An exposed strand edge beside a helix poses a double chemical problem: a partner must satisfy a row of backbone hydrogen-bonding groups while covering a mixture of oily and polar side chains. Such a site was presented by an Lrp/AsnC family transcriptional regulator from unclassified Candidatus Bathyarchaeota.

Target sequence: MKVSVYILIQTKIGEAWNVAKKVIEMKGVKMAHAVTGIYDVIAYAELDTLEEIKNLITELHTLKGVEKTHTAVSF

Starting minibinder, 71 residues: SLAEELADLMLTAARNGSEVIILPAGMSRAMLREMRRALRRANREMVREGLITQEQADEYARQFEEQVRNQ

Predicted structure:
Amino acid sequence: MKVSVYILIQTKIGEAWNVAKKVIEMKGVKMAHAVTGIYDVIAYAELDTLEEIKNLITELHTLKGVEKTHTAVSF
Amino acid sequence: SLAEELADLMLTAARNGSEVIILPAGMSRAMLREMRRALRRANREMVREGLITQEQADEYARQFEEQVRNQ
């Protein structure tokens, strides 16, 4: 099952670029960019299972500087 | 089941301080029933664990239905 995942990340001041660089390396992540606005990093991933999405969310919150994430899942 | 797996995903995310929403675009009636079951299960468990309030759980349910209607 291919699942589309849209990820919005708030980071500590000055961490957006470092977080984006790490996020793009995660399984299934196709794009990750440091941005301006309410959120600091926007990312898009494609994954095959809900377990993989769980692992992605857990891994996001291990990254230095990540404060809050919002994830939208589309089947 | 898909509902069980999705509820577990939402619960895992909540434990990390993360919000997960499900986009209902293009879902069949059967799939929507499955997603409603998943949301009810996840909300119940998140309230039980003190991760969200009952008021927040009710709001999540309303938001899902608004998105279904706006498809």

All structures were modeled, so every effect on binding is a prediction rather than a measurement. The binder's strand paired with target residues Thr69 to Val73, while its first helix lay along the target helix from Leu50 to His61. Each design was made from the best one so far, called the parent.

Glu5Leu + Leu9Met was predicted to weaken binding greatly. In the parent's first helix, Leu9 rested against target Ile53 and Lys54, while Glu5 only grazed target Leu50. The design gave no reliable complex, and the two effects could not be separated.

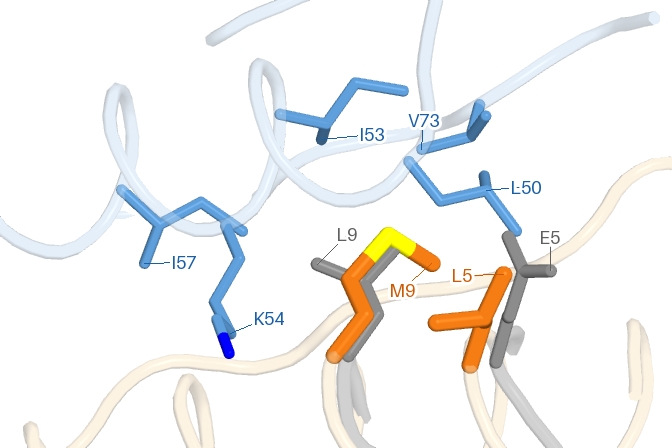
Glu5Leu and Leu9Met are shown near target Leu50, Ile53 and Lys54, with old side chains gray, new ones orange and target residues blue. Throughout, dashed lines are the polar contacts of just the one model drawn; some don't hold up in repeat predictions, and the text doesn't count them.

Asn16His was predicted to boost binding greatly, and this design became the parent. Histidine kept the packing against target His61, though not the backbone hydrogen bond, and binder Ser18 gained a hydrogen bond to His61. A ring at the end of the binder's helix may have suited this polar corner.

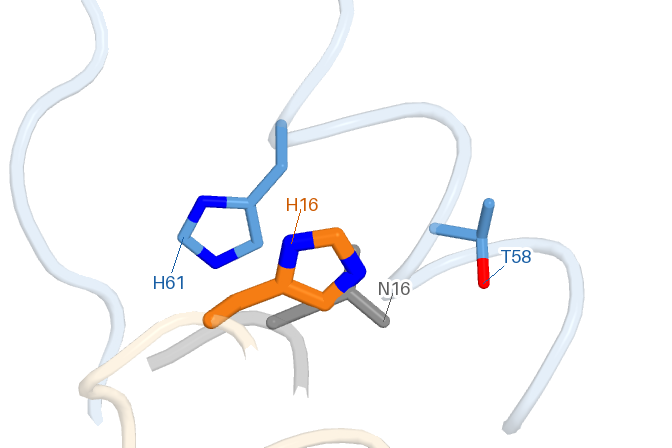
Asn16His is shown beside target Thr58 and His61.

With Ala25Lys + Met27Gln, the binder was predicted to bind more tightly, and both loop edits were kept. Met27 had packed against target Phe75; Gln27 hydrogen-bonded to its backbone, while binder Met35 took up packing there. Position 25 made no lasting contact either way, which suggested, without proving, that the glutamine amide mattered more.

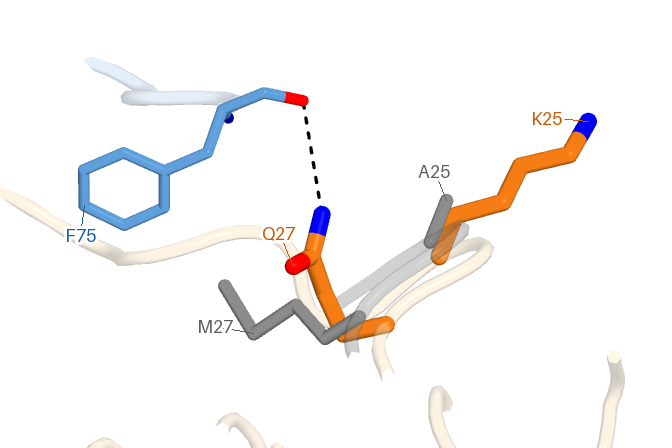
Ala25Lys and Met27Gln appear with target Phe75.

Leu2Asn + Leu6Gly + Val20Glu + Leu23Gly was predicted to diminish binding severely, leaving no credible pose. Binder Leu6 had covered target Leu50 and Phe75, and Leu23 had covered target Ala72 to Ser74. Glycine removes such packing and loosens the backbone, a plausible part of the loss.

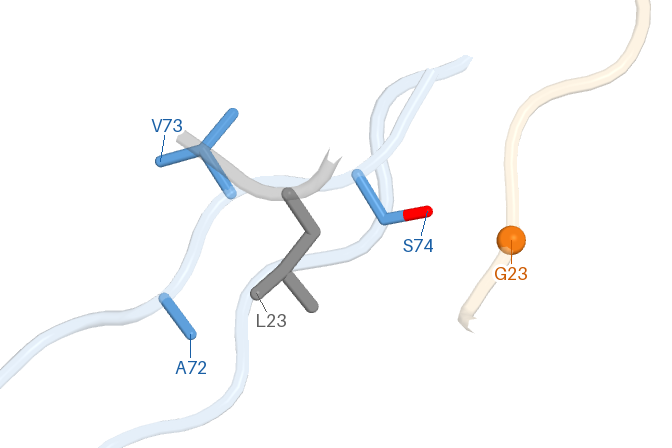
Leu23Gly is overlaid on the parent's pose beside target Ala72, Val73 and Ser74.

The Leu2Tyr design was predicted to bind more weakly. Leucine had scarcely reached target Leu50, whereas tyrosine lay against both Leu50 and Phe75. The added contacts did not explain the decline.

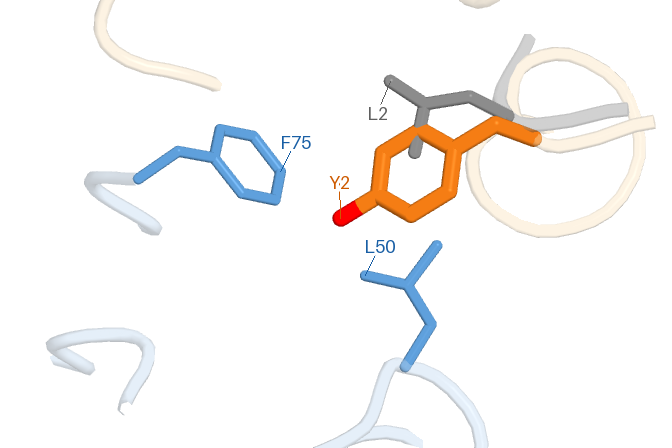
Leu2Tyr is drawn with target Leu50 and Phe75.

Leu23Val was predicted to strengthen binding and was carried forward. Valine gave up packing on target Ala72 and Val73, but its backbone kept the bond to Val73 and added bonds to Ser74 and Phe75. Binder Lys25 also paired with the Phe75 backbone. The smaller, beta-branched residue, which favors strands, probably let the pairing extend.

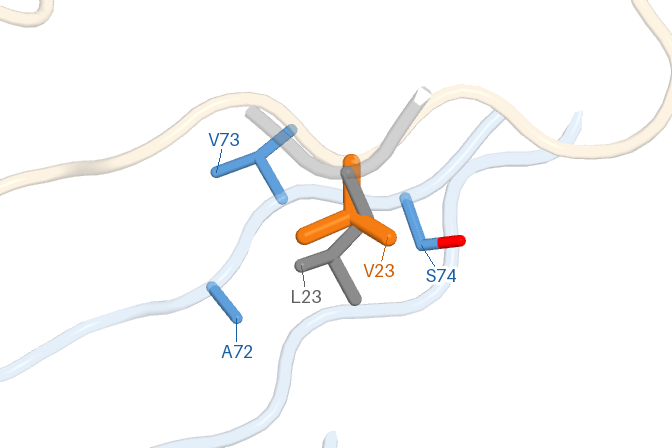
Leu23Val is shown against target Ala72, Val73 and Ser74.

Ile21Leu + Lys25Ala was predicted to weaken binding sharply. Binder Leu21 stayed paired but lost the packing on target Ala72, and binder positions 23 and 25 both lost their backbone bonds to target Phe75. The strand's end may have frayed, though neither edit was tested alone.

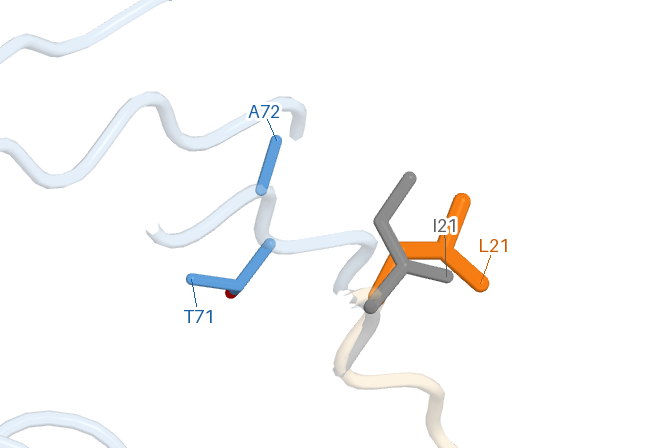
Ile21Leu appears beside target Thr71 and Ala72.

A design carrying Leu2Phe + Ile21Val was predicted to bind far more weakly. Phenylalanine reached target Met1, Leu50 and Phe75, where leucine had made little contact, while valine kept its backbone bonds but no longer packed on target Ala72. Binder Glu5 and Leu9 also lost contacts, so the first helix may have shifted.

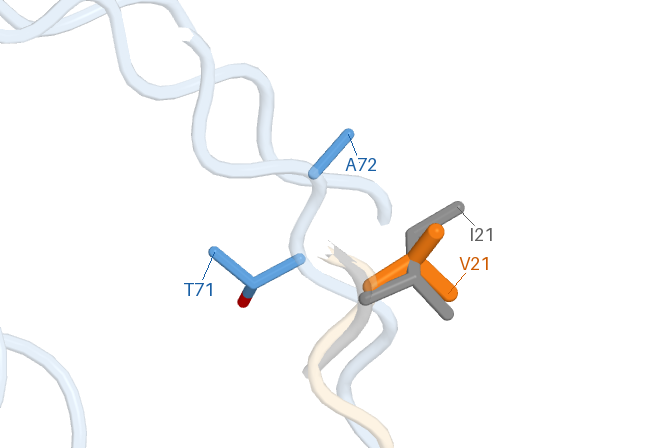
Ile21Val is drawn with target Thr71 and Ala72.

Ser18Asn was predicted to diminish binding greatly. At the start of the binder's strand, serine had bridged target His61 and Thr69 with hydrogen bonds; asparagine bonded to Thr69 and Thr71 instead. Losing the bridge may have been costly in this parent, with histidine at position 16.

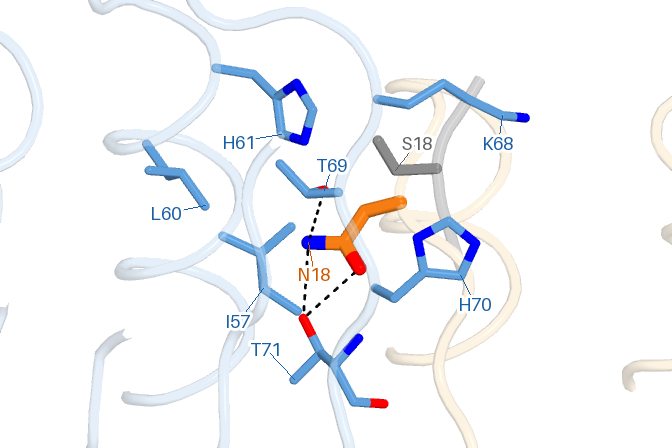
Ser18Asn is shown among target Ile57, His61, Thr69 and Thr71.

Glu5Thr + Leu9Phe + Glu19His + Met35Lys was predicted to weaken binding severely, and no dependable complex emerged. Binder Glu19 had hydrogen-bonded to target His70, Met35 had covered target Phe75, and Glu5 and Leu9 had leaned on the target helix. With all of these altered, no single cause stood out.

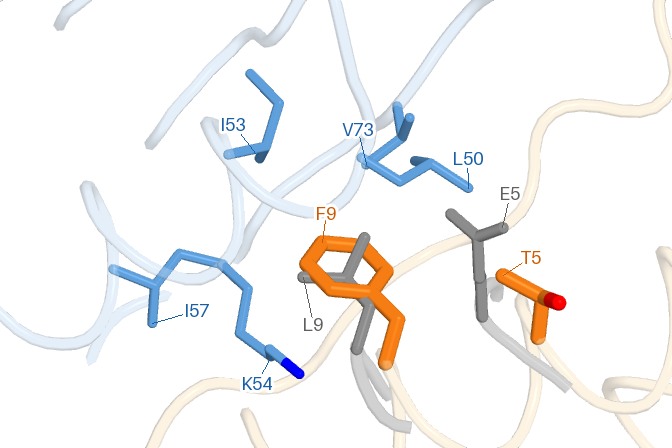
Glu5Thr and Leu9Phe appear near target Leu50, Ile53, Lys54 and Ile57.

With His16Gln, the binder was predicted to bind more weakly. Glutamine traded packing on target His61 for a backbone hydrogen bond there, and also bonded to target Thr58. Binder Ser18 lost its bond to His61, which the new contacts apparently did not repay.

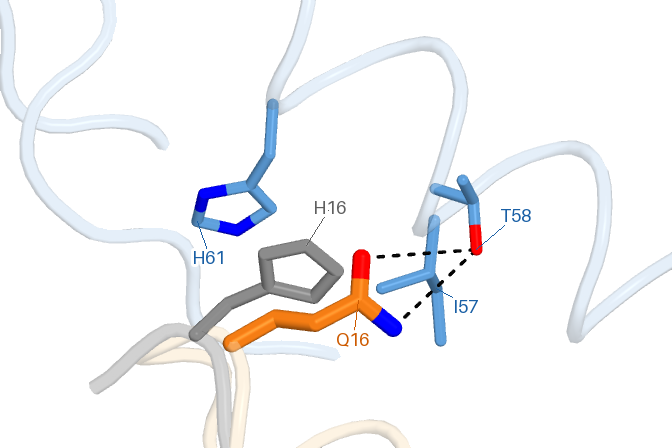
His16Gln is drawn with target Ile57, Thr58 and His61.

His16Gln + Ser18Asn + Val20Met + Arg29Gly was predicted to boost binding, and all four edits entered the parent. Gln16 now bonded to target Thr58 while retaining packing on His61, Asn18 bonded to target Thr69 and Thr71, and binder Gly17 paired with the Thr69 backbone. Met20 packed on target Val73, which valine had only brushed; position 29 made no steady contact before or after. Two edits that were unfavorable alone were thus accommodated, perhaps through each other or through the longer methionine.

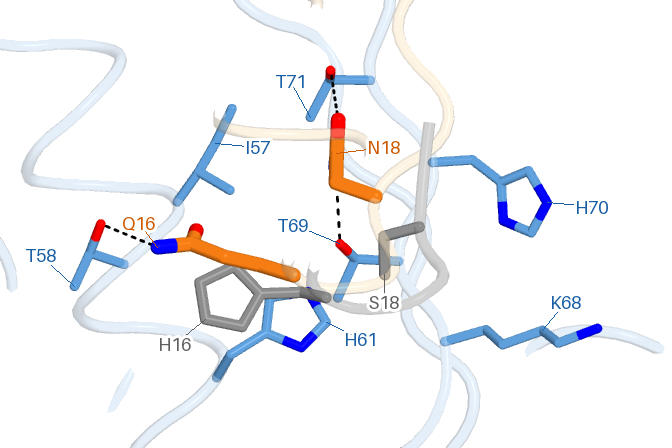
His16Gln and Ser18Asn are shown with target Thr58, His61, Thr69 and Thr71.

Leu9Tyr + Ala13Ile + Ile22Leu + Gln27Met was predicted to diminish binding greatly, with no trustworthy pose. Binder Leu9 and Ala13 had sat against the target helix, where larger residues may have been crowded. Methionine also lacked the amide of Gln27, which had bonded to target Phe75.

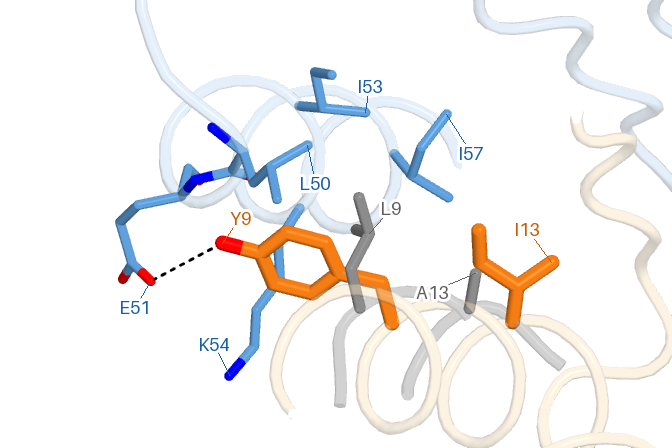
Leu9Tyr and Ala13Ile appear beside target Leu50, Ile53, Lys54 and Ile57.

Ile21His was predicted to leave binding about unchanged. Histidine lost the packing on target Ala72 but preserved the backbone bonds to Thr71 and Val73. That packing therefore seemed dispensable here, making it a doubtful explanation for the earlier losses involving position 21.

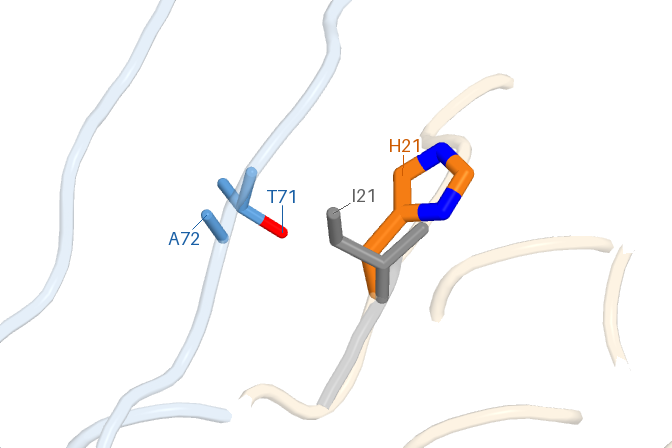
Ile21His is shown next to target Thr71 and Ala72.

The Ala13Thr design was predicted to bind about as tightly as the parent, which was retained. Both residues touched target Ile57, so this helix position apparently had room for a little more bulk without profiting from it.

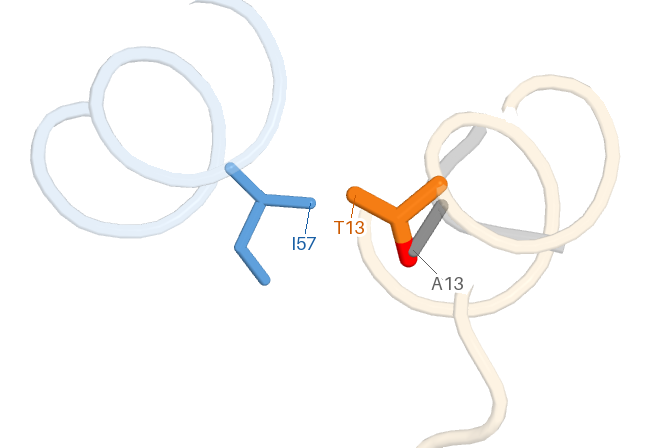
Ala13Thr is drawn with target Ile57.

Asp8Trp was predicted to weaken binding drastically, and no convincing complex remained. Aspartate had formed a salt bridge from the binder's helix to target Lys54. A neutral indole cannot replace that charge pairing, and its bulk may have added to the cost.

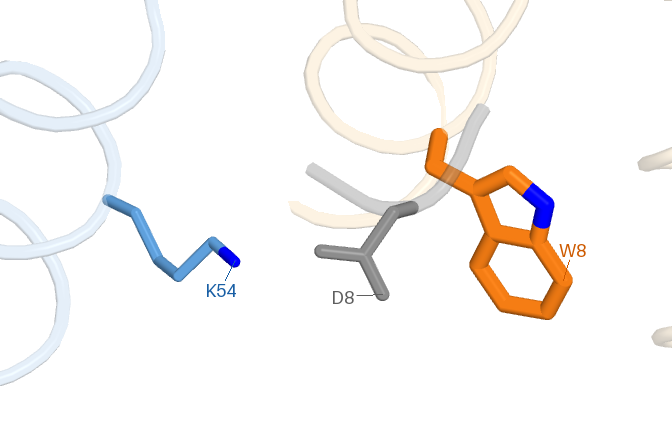
Asp8Trp is overlaid on the parent's pose beside target Lys54.

With Asp8Gln + Leu9Phe + Asn18Asp + Lys25Glu, the binder was predicted to bind much more weakly. Phe9 and Asp18 kept their predecessors' contacts, but the salt bridge to target Lys54 vanished, as did the backbone bonds from binder positions 23 and 25 to target Phe75. Either loss could have contributed.

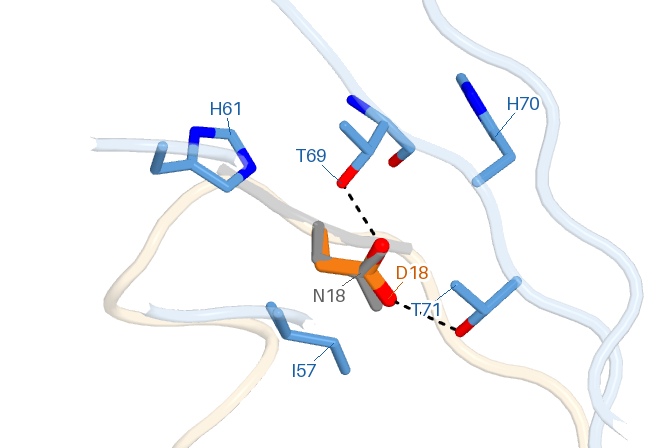
Asn18Asp appears among target Ile57, Thr69 and Thr71.

Leu2Gln + Gln16Lys + Asn18Pro + Met20Gln was predicted to diminish binding severely and gave no reliable pose. The edits replaced the binder's hydrogen-bonding amides facing target Thr58, Thr69 and Thr71, and its methionine on target Val73. Proline, lacking a backbone NH, may also have distorted the strand's start.

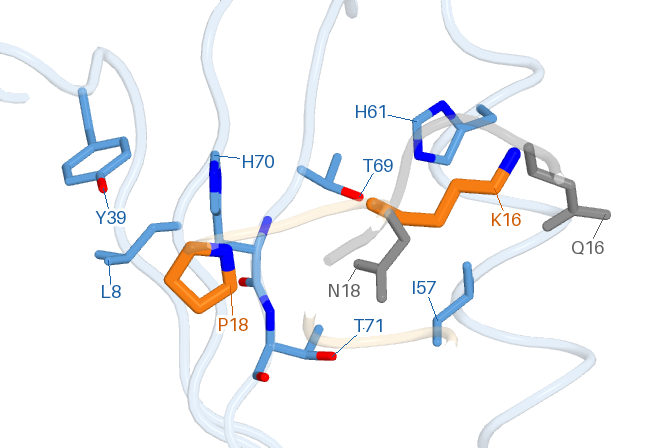
Gln16Lys and Asn18Pro are overlaid on the parent's pose near target Ile57, His61, Thr69 and Thr71.

The best design overall carried Asn16Gln + Ser18Asn + Val20Met + Leu23Val + Ala25Lys + Met27Gln + Arg29Gly. It had a confidently modeled interface and was predicted to bind far more tightly than the starting binder.

Final sequence: SLAEELADLMLTAARQGNEMIIVPKGQSGAMLREMRRALRRANREMVREGLITQEQADEYARQFEEQVRNQ

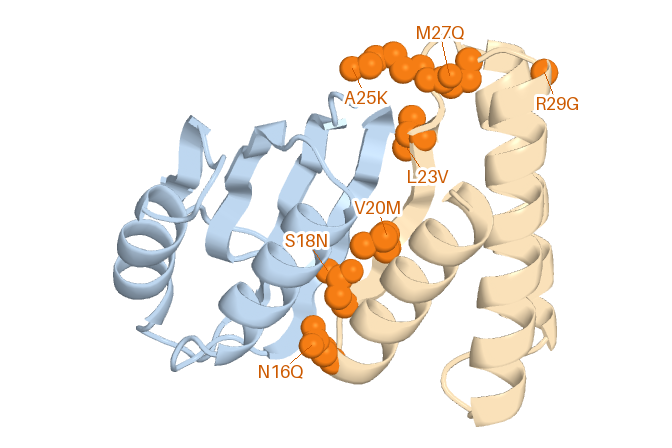
The final complex is shown with the target pale blue, the binder pale orange and side chains that differ from the start as orange spheres.

For this target, the predictions favored a binder whose backbone paired along the whole edge from target Thr69 to Phe75, through binder positions 17, 19, 21, 23 and 25. Compact valine suited position 23, while 21 accepted isoleucine or histidine. In the best design, Glu19 bonded to target His70, and Lys25, Gln27 and Met35 gathered around target Phe75. Polar positions 16 and 18 were best chosen together: histidine with serine, or glutamine with asparagine in the company of Met20 and Gly29.

Along the target helix, the predictions favored keeping binder Asp8 opposite target Lys54, leucines at positions 6 and 9, and a small residue at 13. They disfavored aromatic residues at position 2, loss of the salt bridge, and combinations that put glycine or proline into the strand or shortened its pairing.